The starting design was a nanobody that lay across a largely helical face of its target, a DUF458 domain-containing protein, and engaged it with all three complementarity-determining regions (CDRs).

Target sequence: MLKNNTIRTFNNAIISSNDFINRVKELNEEGLDIYIGTDSQVIKEKISIVTCVCFYKKGIKKNQIFYIKKRVPAKRYPTLRSRILFEAYTALEMALEMDPYINGKLTVHLDIGSDPIKCKTAKFEKELRMLVGSQGFGCEIKPNSWASSSIADKFTKS

Starting nanobody: QVQLQESGGGLVQAGGSLRLSCAASGGRFFFHMSAWFRQAPGKAREFAAGINTIVDETDYEDSVKGRFTISRDNAKNTMYLQMNSLKPEDTAVYYCAAVSTVFRESVRDESDYDYWGKGTQVTVSS

Predicted structure:
């Protein structure tokens, strides 16, 4: 993922994959935790998917956000289930690629709800928590999945 | 390094059945798309069966359709190939393969697969 895509800062500046990896190591050594979130939006015949990497620790004022944006044919993921799995698997790919460079906590955020009455995505919670947890990563869903629901969502619409 | 390992190959009489397994080791990984390829003696390696778990699709080469069934156990991170009604022309080395990225879409294209097993021999006698 990192070598084949343009990596951008929150302010849309481009960063090389090598510079990004060095920044990851630096921020991790400063004690920031890593949160990976994905969000996608269908626009015409394309799906825009954003993967964001958020460095955050309460009480540390050095938080930073990076993202990768890709577009794929919308017909590839025609159902709610395929869209949610595509987002989750994309976040996991990023998490696995970053894992060698960190010693700290890495948490995947998923844009799914927990209430089966109010949320169509709630039926996927157990499957996705098992998938993410089997890799040894933390997993958060709505309302605590701010990296996907707030941060990644911001970039899918622009 | 992630490594795939096949098991369950062997010698079987025509009309018999075998179940191949493909497990991964050597690190954390997952894959949404995986396949079985086979190489008969003196022939090029060819697609046999594939599965994409994001879209819940399976695909089969015509000569094995209805006889072979690909499946995956996500909890065990293991892929299976159930081979029934085996024929002498099914004799081959069977390879499991998996992608390294969610952005691969072609289940049949050998060049899309980044992880490969060493292969397991299946021999079907008449």
């Amino acid at each position: 993922m990192l070598k084949n895509n343009t990596i951008r800062t929150f302010n849309n500046a481009i960063i090389s994959s090598n510079d990004f990896i060095n920044r990851v190591k630096e921020l991790n050594e400063e004690g920031l935790d890593i949160y990976i979130g994905t969000d996608s939006q269908v626009i015409k015949e394309k799906i825009s998917i954003v993967t964001c990497v958020c460095f955050y620790k309460k009480g540390i004022k050095k938080n930073q956000i990076f993202y990768i944006k890709k577009r794929v044919p919308a017909k590839r993921y025609p159902t709610l289930r395929s869209r949610i799995l595509f987002e989750a698997y994309t976040a996991l790919e990023m998490a696995l690629e970053m894992d060698p460079y960190i010693n700290g906590k890495l948490t995947v955020h998923l844009d799914i709800g927990s209430d089966p009455i109010k949320c169509k995505t709630a039926k996927f919670e157990k499957e996705l928590r098992m998938l993410v947890g089997s890799q040894g990563f933390g997993c958060e869903i709505k309302p605590n999945s701010w990296a996907s629901s707030s941060i990644a969502d911001k970039f899918t619409k622009s | 390094q992630v490594q795939l390992q096949e098991s369950g190959g062997g010698l079987v009489q025509a009309g018999g059945s075998l179940r191949l397994s493909c497990a991964a080791s050597g690190g954390r990984f997952f894959f949404h798309m995986s396949a079985w390829f086979r190489q008969a003696p003196g022939k090029a390696r060819e697609f046999a069966a594939g599965i994409n778990t994001i879209v819940d699709e399976t695909d089969y080469e015509d000569s094995v359709k209805g006889r072979f069934t690909i499946s995956r156990d996500n909890a065990k991170n293991t892929m299976y190939l159930q081979m029934n009604s085996l024929k002498p022309e099914d004799t081959a080395v069977y390879y499991c393969a998996a992608v390294s990225t969610v952005f691969r879409e072609s289940v049949r294209d050998e060049s899309d697969y980044d992880y490969w097993g060493k292969g397991t021999q299946v021999t079907v006698s008449s």

Residues are numbered sequentially along each chain, not by an antibody scheme. All structures were computed, and every effect on binding described here came from a calculated score of the interface rather than from measurement.

In CDR1, Arg28 formed a salt bridge with target Asp99, while Phe30 rested against target Tyr89, Leu92 and Leu96. In CDR2, Ile54 occupied a mostly hydrophobic patch that included target Tyr77, Leu85, Phe86 and Tyr89, and Asp56 paired with target Arg81. CDR3 placed Val102 and Phe103 against target Phe86, with Thr101 hydrogen-bonded to target Glu93 and Glu105 paired with target Arg76. Each mutant was made from, and compared with, the best sequence up to that point, here called the working design.

## Mutant 1

Phe31Trp + Asp56Ile + Ser100Gly + Phe103Leu was far inferior to the starting design by the score. The mutant could not be placed reliably on the target, so its contacts were unknown. Isoleucine could not retain the salt bridge to target Arg81, and leucine lacked the ring that had lain against target Lys70, Val72 and Phe86. Either loss may have contributed.

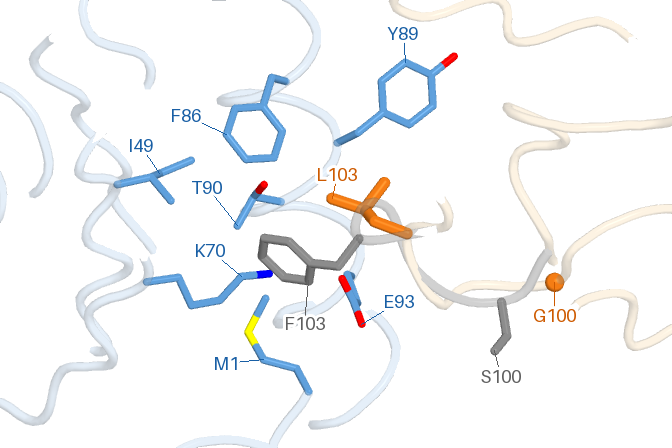
Phe103Leu and Ser100Gly near target Lys70, Phe86 and Glu93, with old side chains in gray, new ones in orange and target residues in blue. These views use one predicted model apiece and draw its polar contacts as dashes; some don't hold up in repeat predictions, and the text doesn't count them.

## Mutant 2

With Phe30Ile + Ser100Arg + Glu105Asp, predicted affinity decreased. Ile30 kept target Tyr89 but exchanged Leu92 and Leu96 for Leu131 and Gln135. Arg100 reached target Glu93 and Leu96, and Asp105 preserved the salt bridge to target Arg76. Binder Thr101 and Val102 lost their respective links to target Glu93 and Thr90, suggesting that CDR3 had been unsettled.

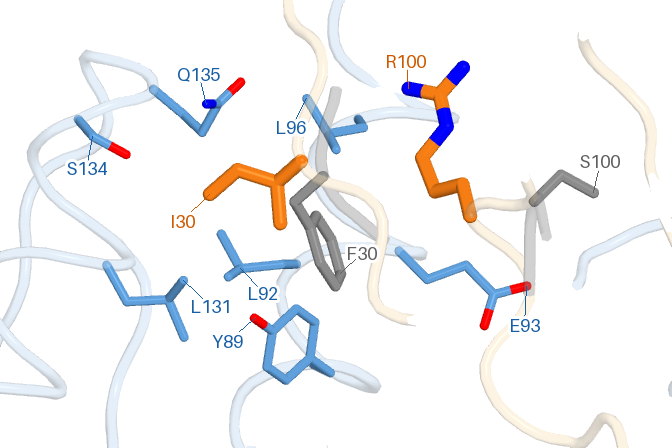
Phe30Ile and Ser100Arg beside target Tyr89, Leu92, Glu93 and Leu96.

## Mutant 3

The single swap Val55Asp caused a large decrease in predicted affinity. Valine had leaned against target Tyr77, whereas the mutant had no dependable binding geometry. A carboxylate is costly to withdraw from water, and this aromatic neighbour probably offered little compensation.

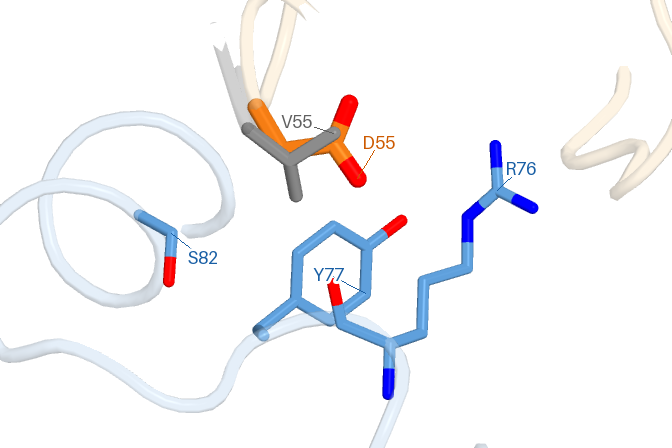
Val55Asp with target Arg76, Tyr77 and Ser82.

## Mutant 4

Arg28His + Thr53Arg + Glu105Arg was inferior by the score. His28 kept the hydrogen bond to the backbone of target Gln135 but lost the salt bridge to Asp99. Arg53 gave up the hydrogen bond to target Tyr89, and Arg105 only grazed target Arg76, now a like charge. Poorer charge pairing was a plausible cause.

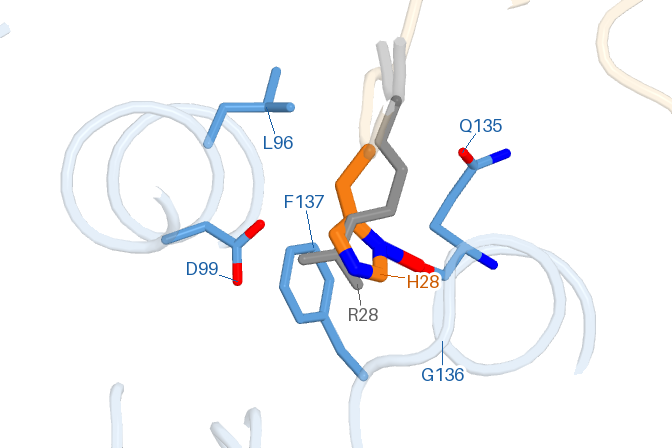
Arg28His near target Asp99, Gln135 and Phe137.

## Mutant 5

For Phe29Asn + Phe30Leu + Ile54Lys + Val102Leu, predicted affinity decreased sharply, and the modelled complex was too uncertain to interpret. Lysine introduced a charge where Ile54 had nestled among target Leu85, Phe86 and Tyr89. This was a likely liability, although its effect could not be separated from those of the other swaps.

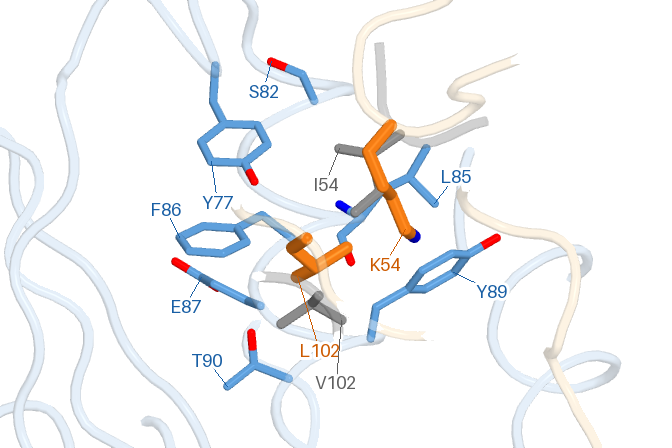
Ile54Lys and Val102Leu laid onto the earlier design's pose, with target Leu85, Phe86 and Tyr89.

## Mutant 6

Ser100Thr was superior by the score and became the working design. Serine had merely brushed target Glu93, whereas threonine, larger by a methyl group, made contact with target Leu96. Binder Phe30 also left target Tyr89 and gained Phe137. The new nonpolar contacts apparently outweighed the loss of hydrogen bonds from binder Thr53 to target Tyr89 and from binder Thr101 to target Glu93.

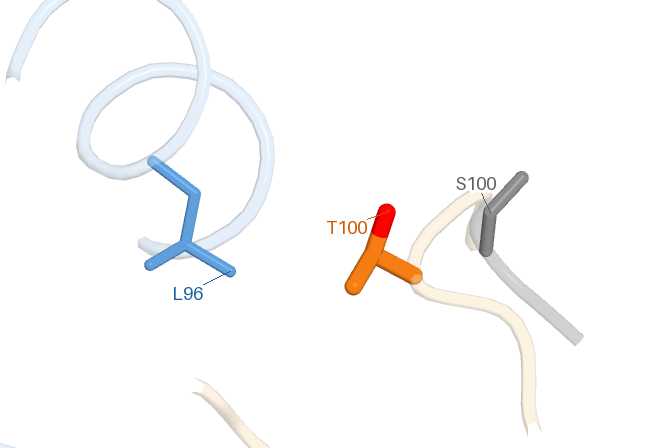
Ser100Thr beside target Leu96.

## Mutant 7

Phe30Ile, now made alone, left predicted affinity essentially unchanged and was not adopted. Isoleucine retained target Leu92, Leu131 and Gln135, lost Leu96 and Phe137, and gained Tyr89. This patch seemed to accept a branched aliphatic side chain about as well as a ring, which suggested that the other swaps had mattered more in mutant 2.

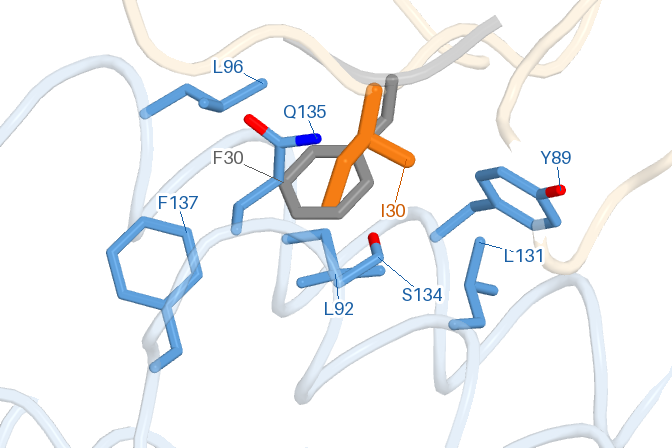
Phe30Ile among target Tyr89, Leu92, Leu96, Leu131 and Phe137.

## Mutant 8

Arg28Ser + Phe29Tyr + His32Phe + Asp56Glu proved far inferior by the score and yielded no trustworthy placement. Serine had neither the reach nor the charge with which Arg28 had engaged target Asp99, Gln135 and Phe137. That loss offered one explanation, but the more conservative swaps could not be excluded.

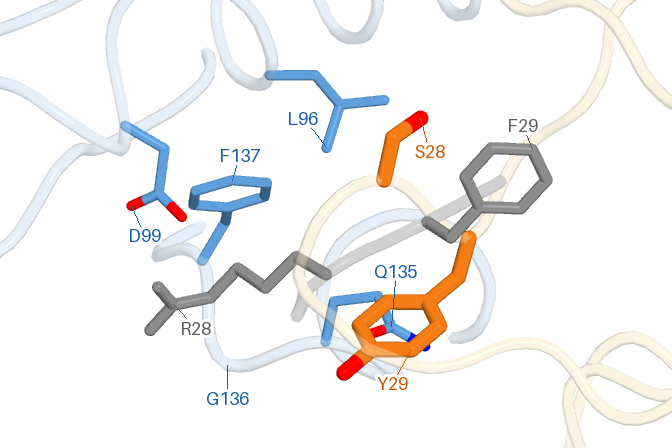
Arg28Ser and Phe29Tyr superimposed on the earlier design's pose, near target Asp99, Gln135 and Phe137.

## Mutant 9

After Phe30Met + Asp56Val + Thr100Lys + Thr101Arg, predicted affinity decreased greatly. The orientation of the nanobody was unresolved, leaving only the old contacts as a guide. The swaps removed the acidic partner of target Arg81 and put long, charged side chains where compact threonines had met target Leu96 and Glu93, possibly crowding CDR3.

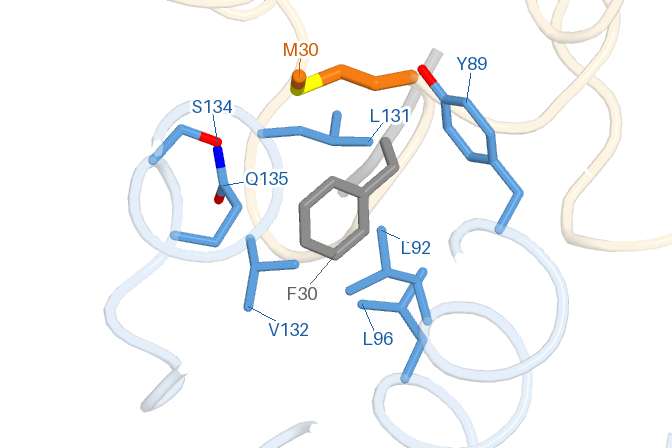
Phe30Met overlaid on the earlier design's pose, with target Tyr89, Leu92, Leu96 and Leu131.

## Mutant 10

The combination Thr53Val + Thr101His + Val102Thr was inferior by the score. Val53 settled against target Tyr89, and Thr102 kept target Phe86 and Tyr89 while adding hydrogen bonds to Tyr77, Thr90 and Glu93. However, His101 nearly lost touch with target Glu93, and binder Asp56 no longer paired with target Arg81. These mixed changes did not clearly explain the result.

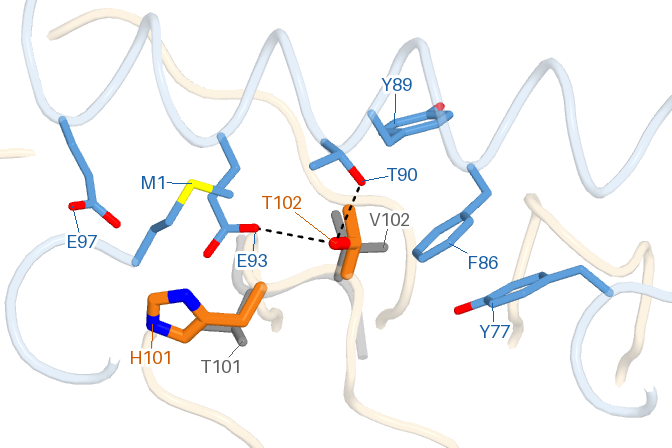
Val102Thr and Thr101His near target Phe86, Tyr89, Thr90 and Glu93.

## Mutant 11

With Val55Ala + Val99Thr + Val102Thr, predicted affinity increased, and all three swaps joined Thr100 in the working design. Thr102 preserved valine's contacts with target Phe86 and Tyr89, reached Thr90, and added hydrogen bonds to Glu93 and the Tyr89 backbone. Threonine has the shape of valine but carries a hydroxyl, which may have suited this partly polar site, though it had not sufficed in mutant 10.

Ala55 lay against target Arg76 in place of Tyr77, and Thr99 made no persistent contact. Binder Glu57 gained a salt bridge to target Arg76 as binder Asp56 lost its own to target Arg81, so the latter pair appeared dispensable in this setting.

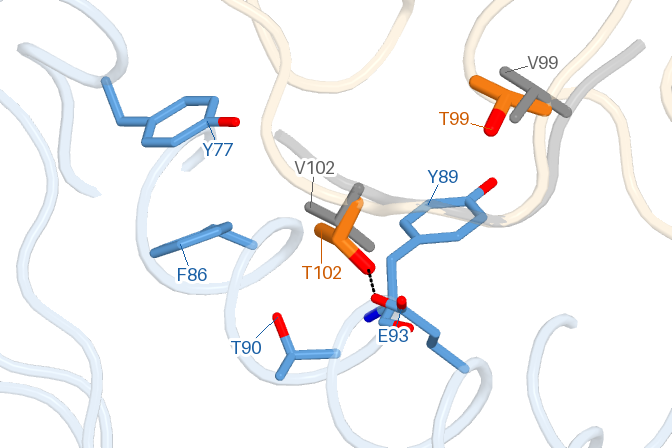
Val102Thr and Val99Thr, shown with target Tyr77, Phe86, Tyr89, Thr90 and Glu93.

## Mutant 12

Phe29Ser + Phe30Ile + Asn52Asp + Thr100His was superior by the score and was carried forward whole as the working design. Asp52 formed a salt bridge with target Arg76, which asparagine had scarcely reached. Ser29 kept the hydrogen bond to target Gln135, which was made through the binder backbone and needed no ring. Ile30 covered target Tyr89, Leu92, Leu131 and Gln135, while His100 stayed against target Leu96. Elsewhere in CDR3, Thr102 gained a hydrogen bond to target Thr90 but lost those to Tyr77 and Tyr89. The new charge pair was an attractive explanation, although no mutant isolated it.

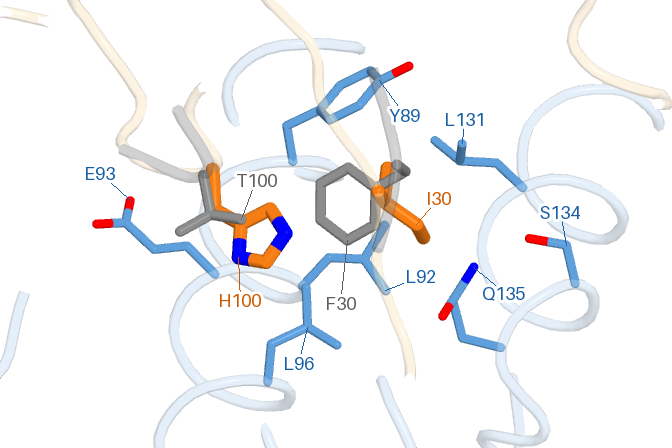
Phe30Ile and Thr100His beside target Tyr89, Leu92, Leu96 and Leu131.

## Mutant 13

Glu57Arg + Thr102Ser + Phe103Ile brought a steep decrease in predicted affinity, and no credible arrangement of the complex emerged. Arg57 replaced an acidic partner of target Arg76 with a potentially repulsive charge. The other swaps trimmed side chains that had both contacted target Phe86, which may have compounded the damage.

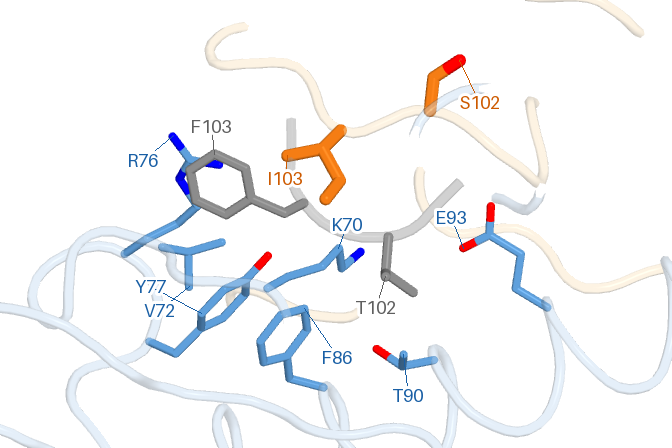
Phe103Ile and Thr102Ser with target Val72, Tyr77, Phe86 and Thr90.

## Mutant 14

Ala55Ser + Thr101Ser + Thr102Gly + Ser106Leu was, by the score, far inferior to the working design. Gly102 made backbone hydrogen bonds to target Lys70 and Glu93 but had no side chain to set against Phe86, Tyr89 and Thr90. Binder Phe103 also slipped from target Val72 and Pro73, and Ser55 lost target Arg76. New hydrogen bonds, including that from Ser101 to target Glu93, apparently could not make up for the poorer packing.

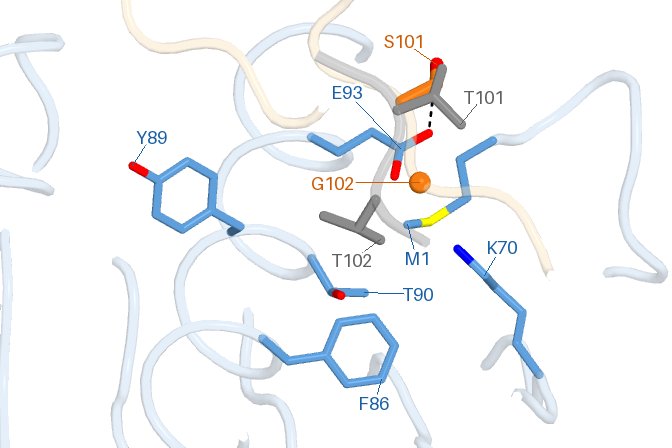
Thr102Gly and Thr101Ser near target Lys70, Phe86, Thr90 and Glu93.

## Mutant 15

For Thr53Met + Ile54Phe + Thr101Asn + Phe103Leu, the decrease in predicted affinity was large. Phe103 had spanned target Val72, Pro73, Arg76, Tyr77 and Phe86, whereas leucine reached only Lys70, and Asn101 drew away from target Glu93. Met53 met target Tyr89 and Phe54 retained the hydrophobic patch, but binder Glu57 lost its salt bridge to target Arg76. Extra bulk in CDR2 seemed no substitute for the vacated CDR3 contacts.

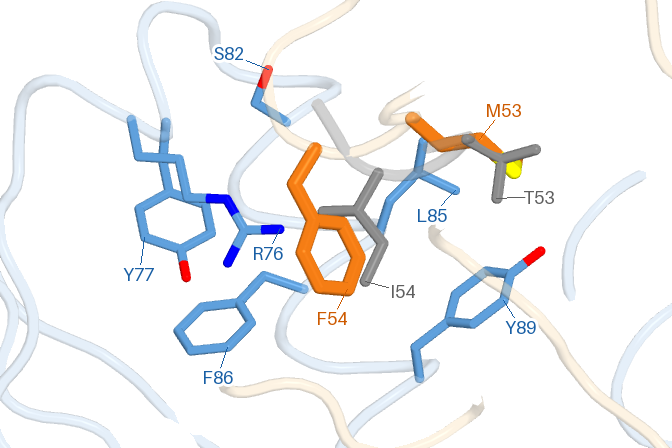
Ile54Phe and Thr53Met among target Tyr77, Ser82, Leu85, Phe86 and Tyr89.

## Mutant 16

Arg28His + Glu57Tyr + His100Lys was greatly inferior by the score. His28 reduced the salt bridge with target Asp99 to a hydrogen bond, Tyr57 no longer held target Arg76, and Lys100 only skimmed target Glu93 and Leu96. Binder Ser29 also lost its hydrogen bond to target Gln135. As in mutant 4, broken charge pairs probably contributed.

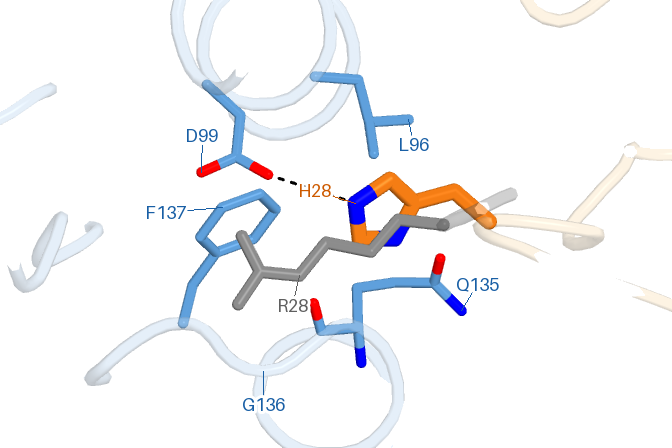
Arg28His beside target Leu96, Asp99 and Gln135.

## Mutant 17

With His32Leu + Ile54Ala + His100Arg, predicted affinity decreased substantially. Each new side chain touched the same target residues as its predecessor, so the direct contacts explained little. Alanine presumably filled the patch at target Leu85 and Phe86 less completely. Elsewhere, binder Ser29 and Phe103 lost their respective hydrogen bond to target Gln135 and packing against target Tyr77.

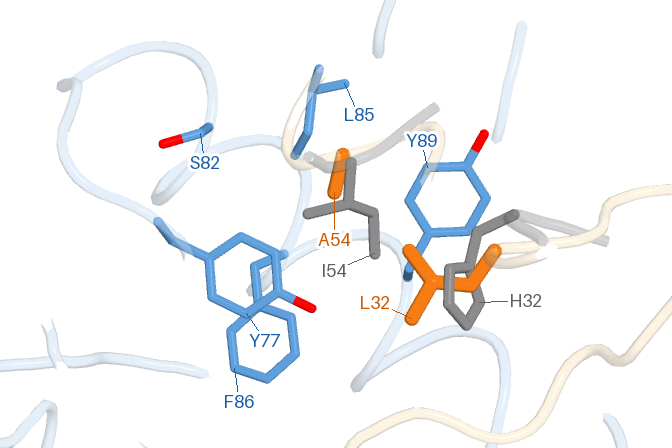
Ile54Ala and His32Leu with target Tyr77, Leu85, Phe86 and Tyr89.

## The resulting design and the target's preferences

The best design overall was mutant 12, which was far superior to the start by the score and had a confidently predicted interface. Its accumulated swaps were Phe29Ser + Phe30Ile + Asn52Asp + Val55Ala + Val99Thr + Ser100His + Val102Thr.

Final nanobody: QVQLQESGGGLVQAGGSLRLSCAASGGRSIFHMSAWFRQAPGKAREFAAGIDTIADETDYEDSVKGRFTISRDNAKNTMYLQMNSLKPEDTAVYYCAATHTTFRESVRDESDYDYWGKGTQVTVSS

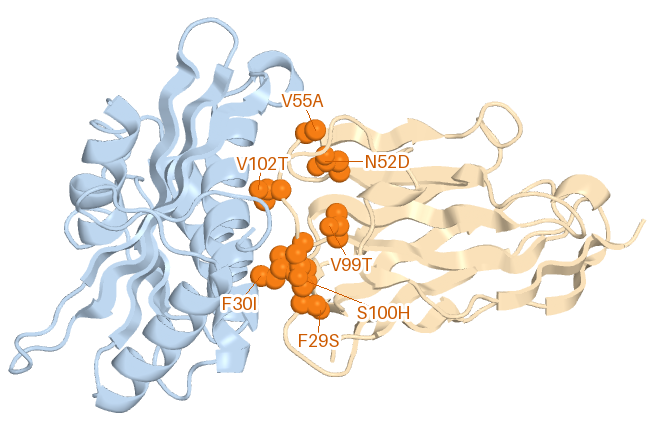
The whole final complex, with the target in pale blue, the binder in pale orange and side chains that differ from the start as orange spheres.

The predictions favored a well-filled hydrophobic centre around target Phe86 and Tyr89, supplied by the binder's branched Ile54, aromatic Phe103 and compact Thr102, whose hydroxyl also reached target Thr90 and Glu93. Binder position 30 accepted either phenylalanine or isoleucine. At binder position 100, the favored designs set threonine or histidine against target Leu96, and Ser100Thr was the only gain traced to a single swap.

Around this centre, the predictions favored complementary charges: binder Arg28 opposite target Asp99, and acidic binder residues at 52 and 57 opposite target Arg76. Binder position 29 acted through its backbone and could be small.

The clearest feature to avoid was aspartate at binder position 55, which alone sharply decreased predicted affinity. Every mutant that replaced binder Arg28, Ile54, Glu57, Thr101 or Phe103, shrank position 102, or put lysine or arginine at 100 was also inferior by the score. Those swaps always came with others, so the individual cost of each remained an inference. On balance, the predictions favored keeping the hydrophobic anchors and adding polar groups where the target offered them a partner.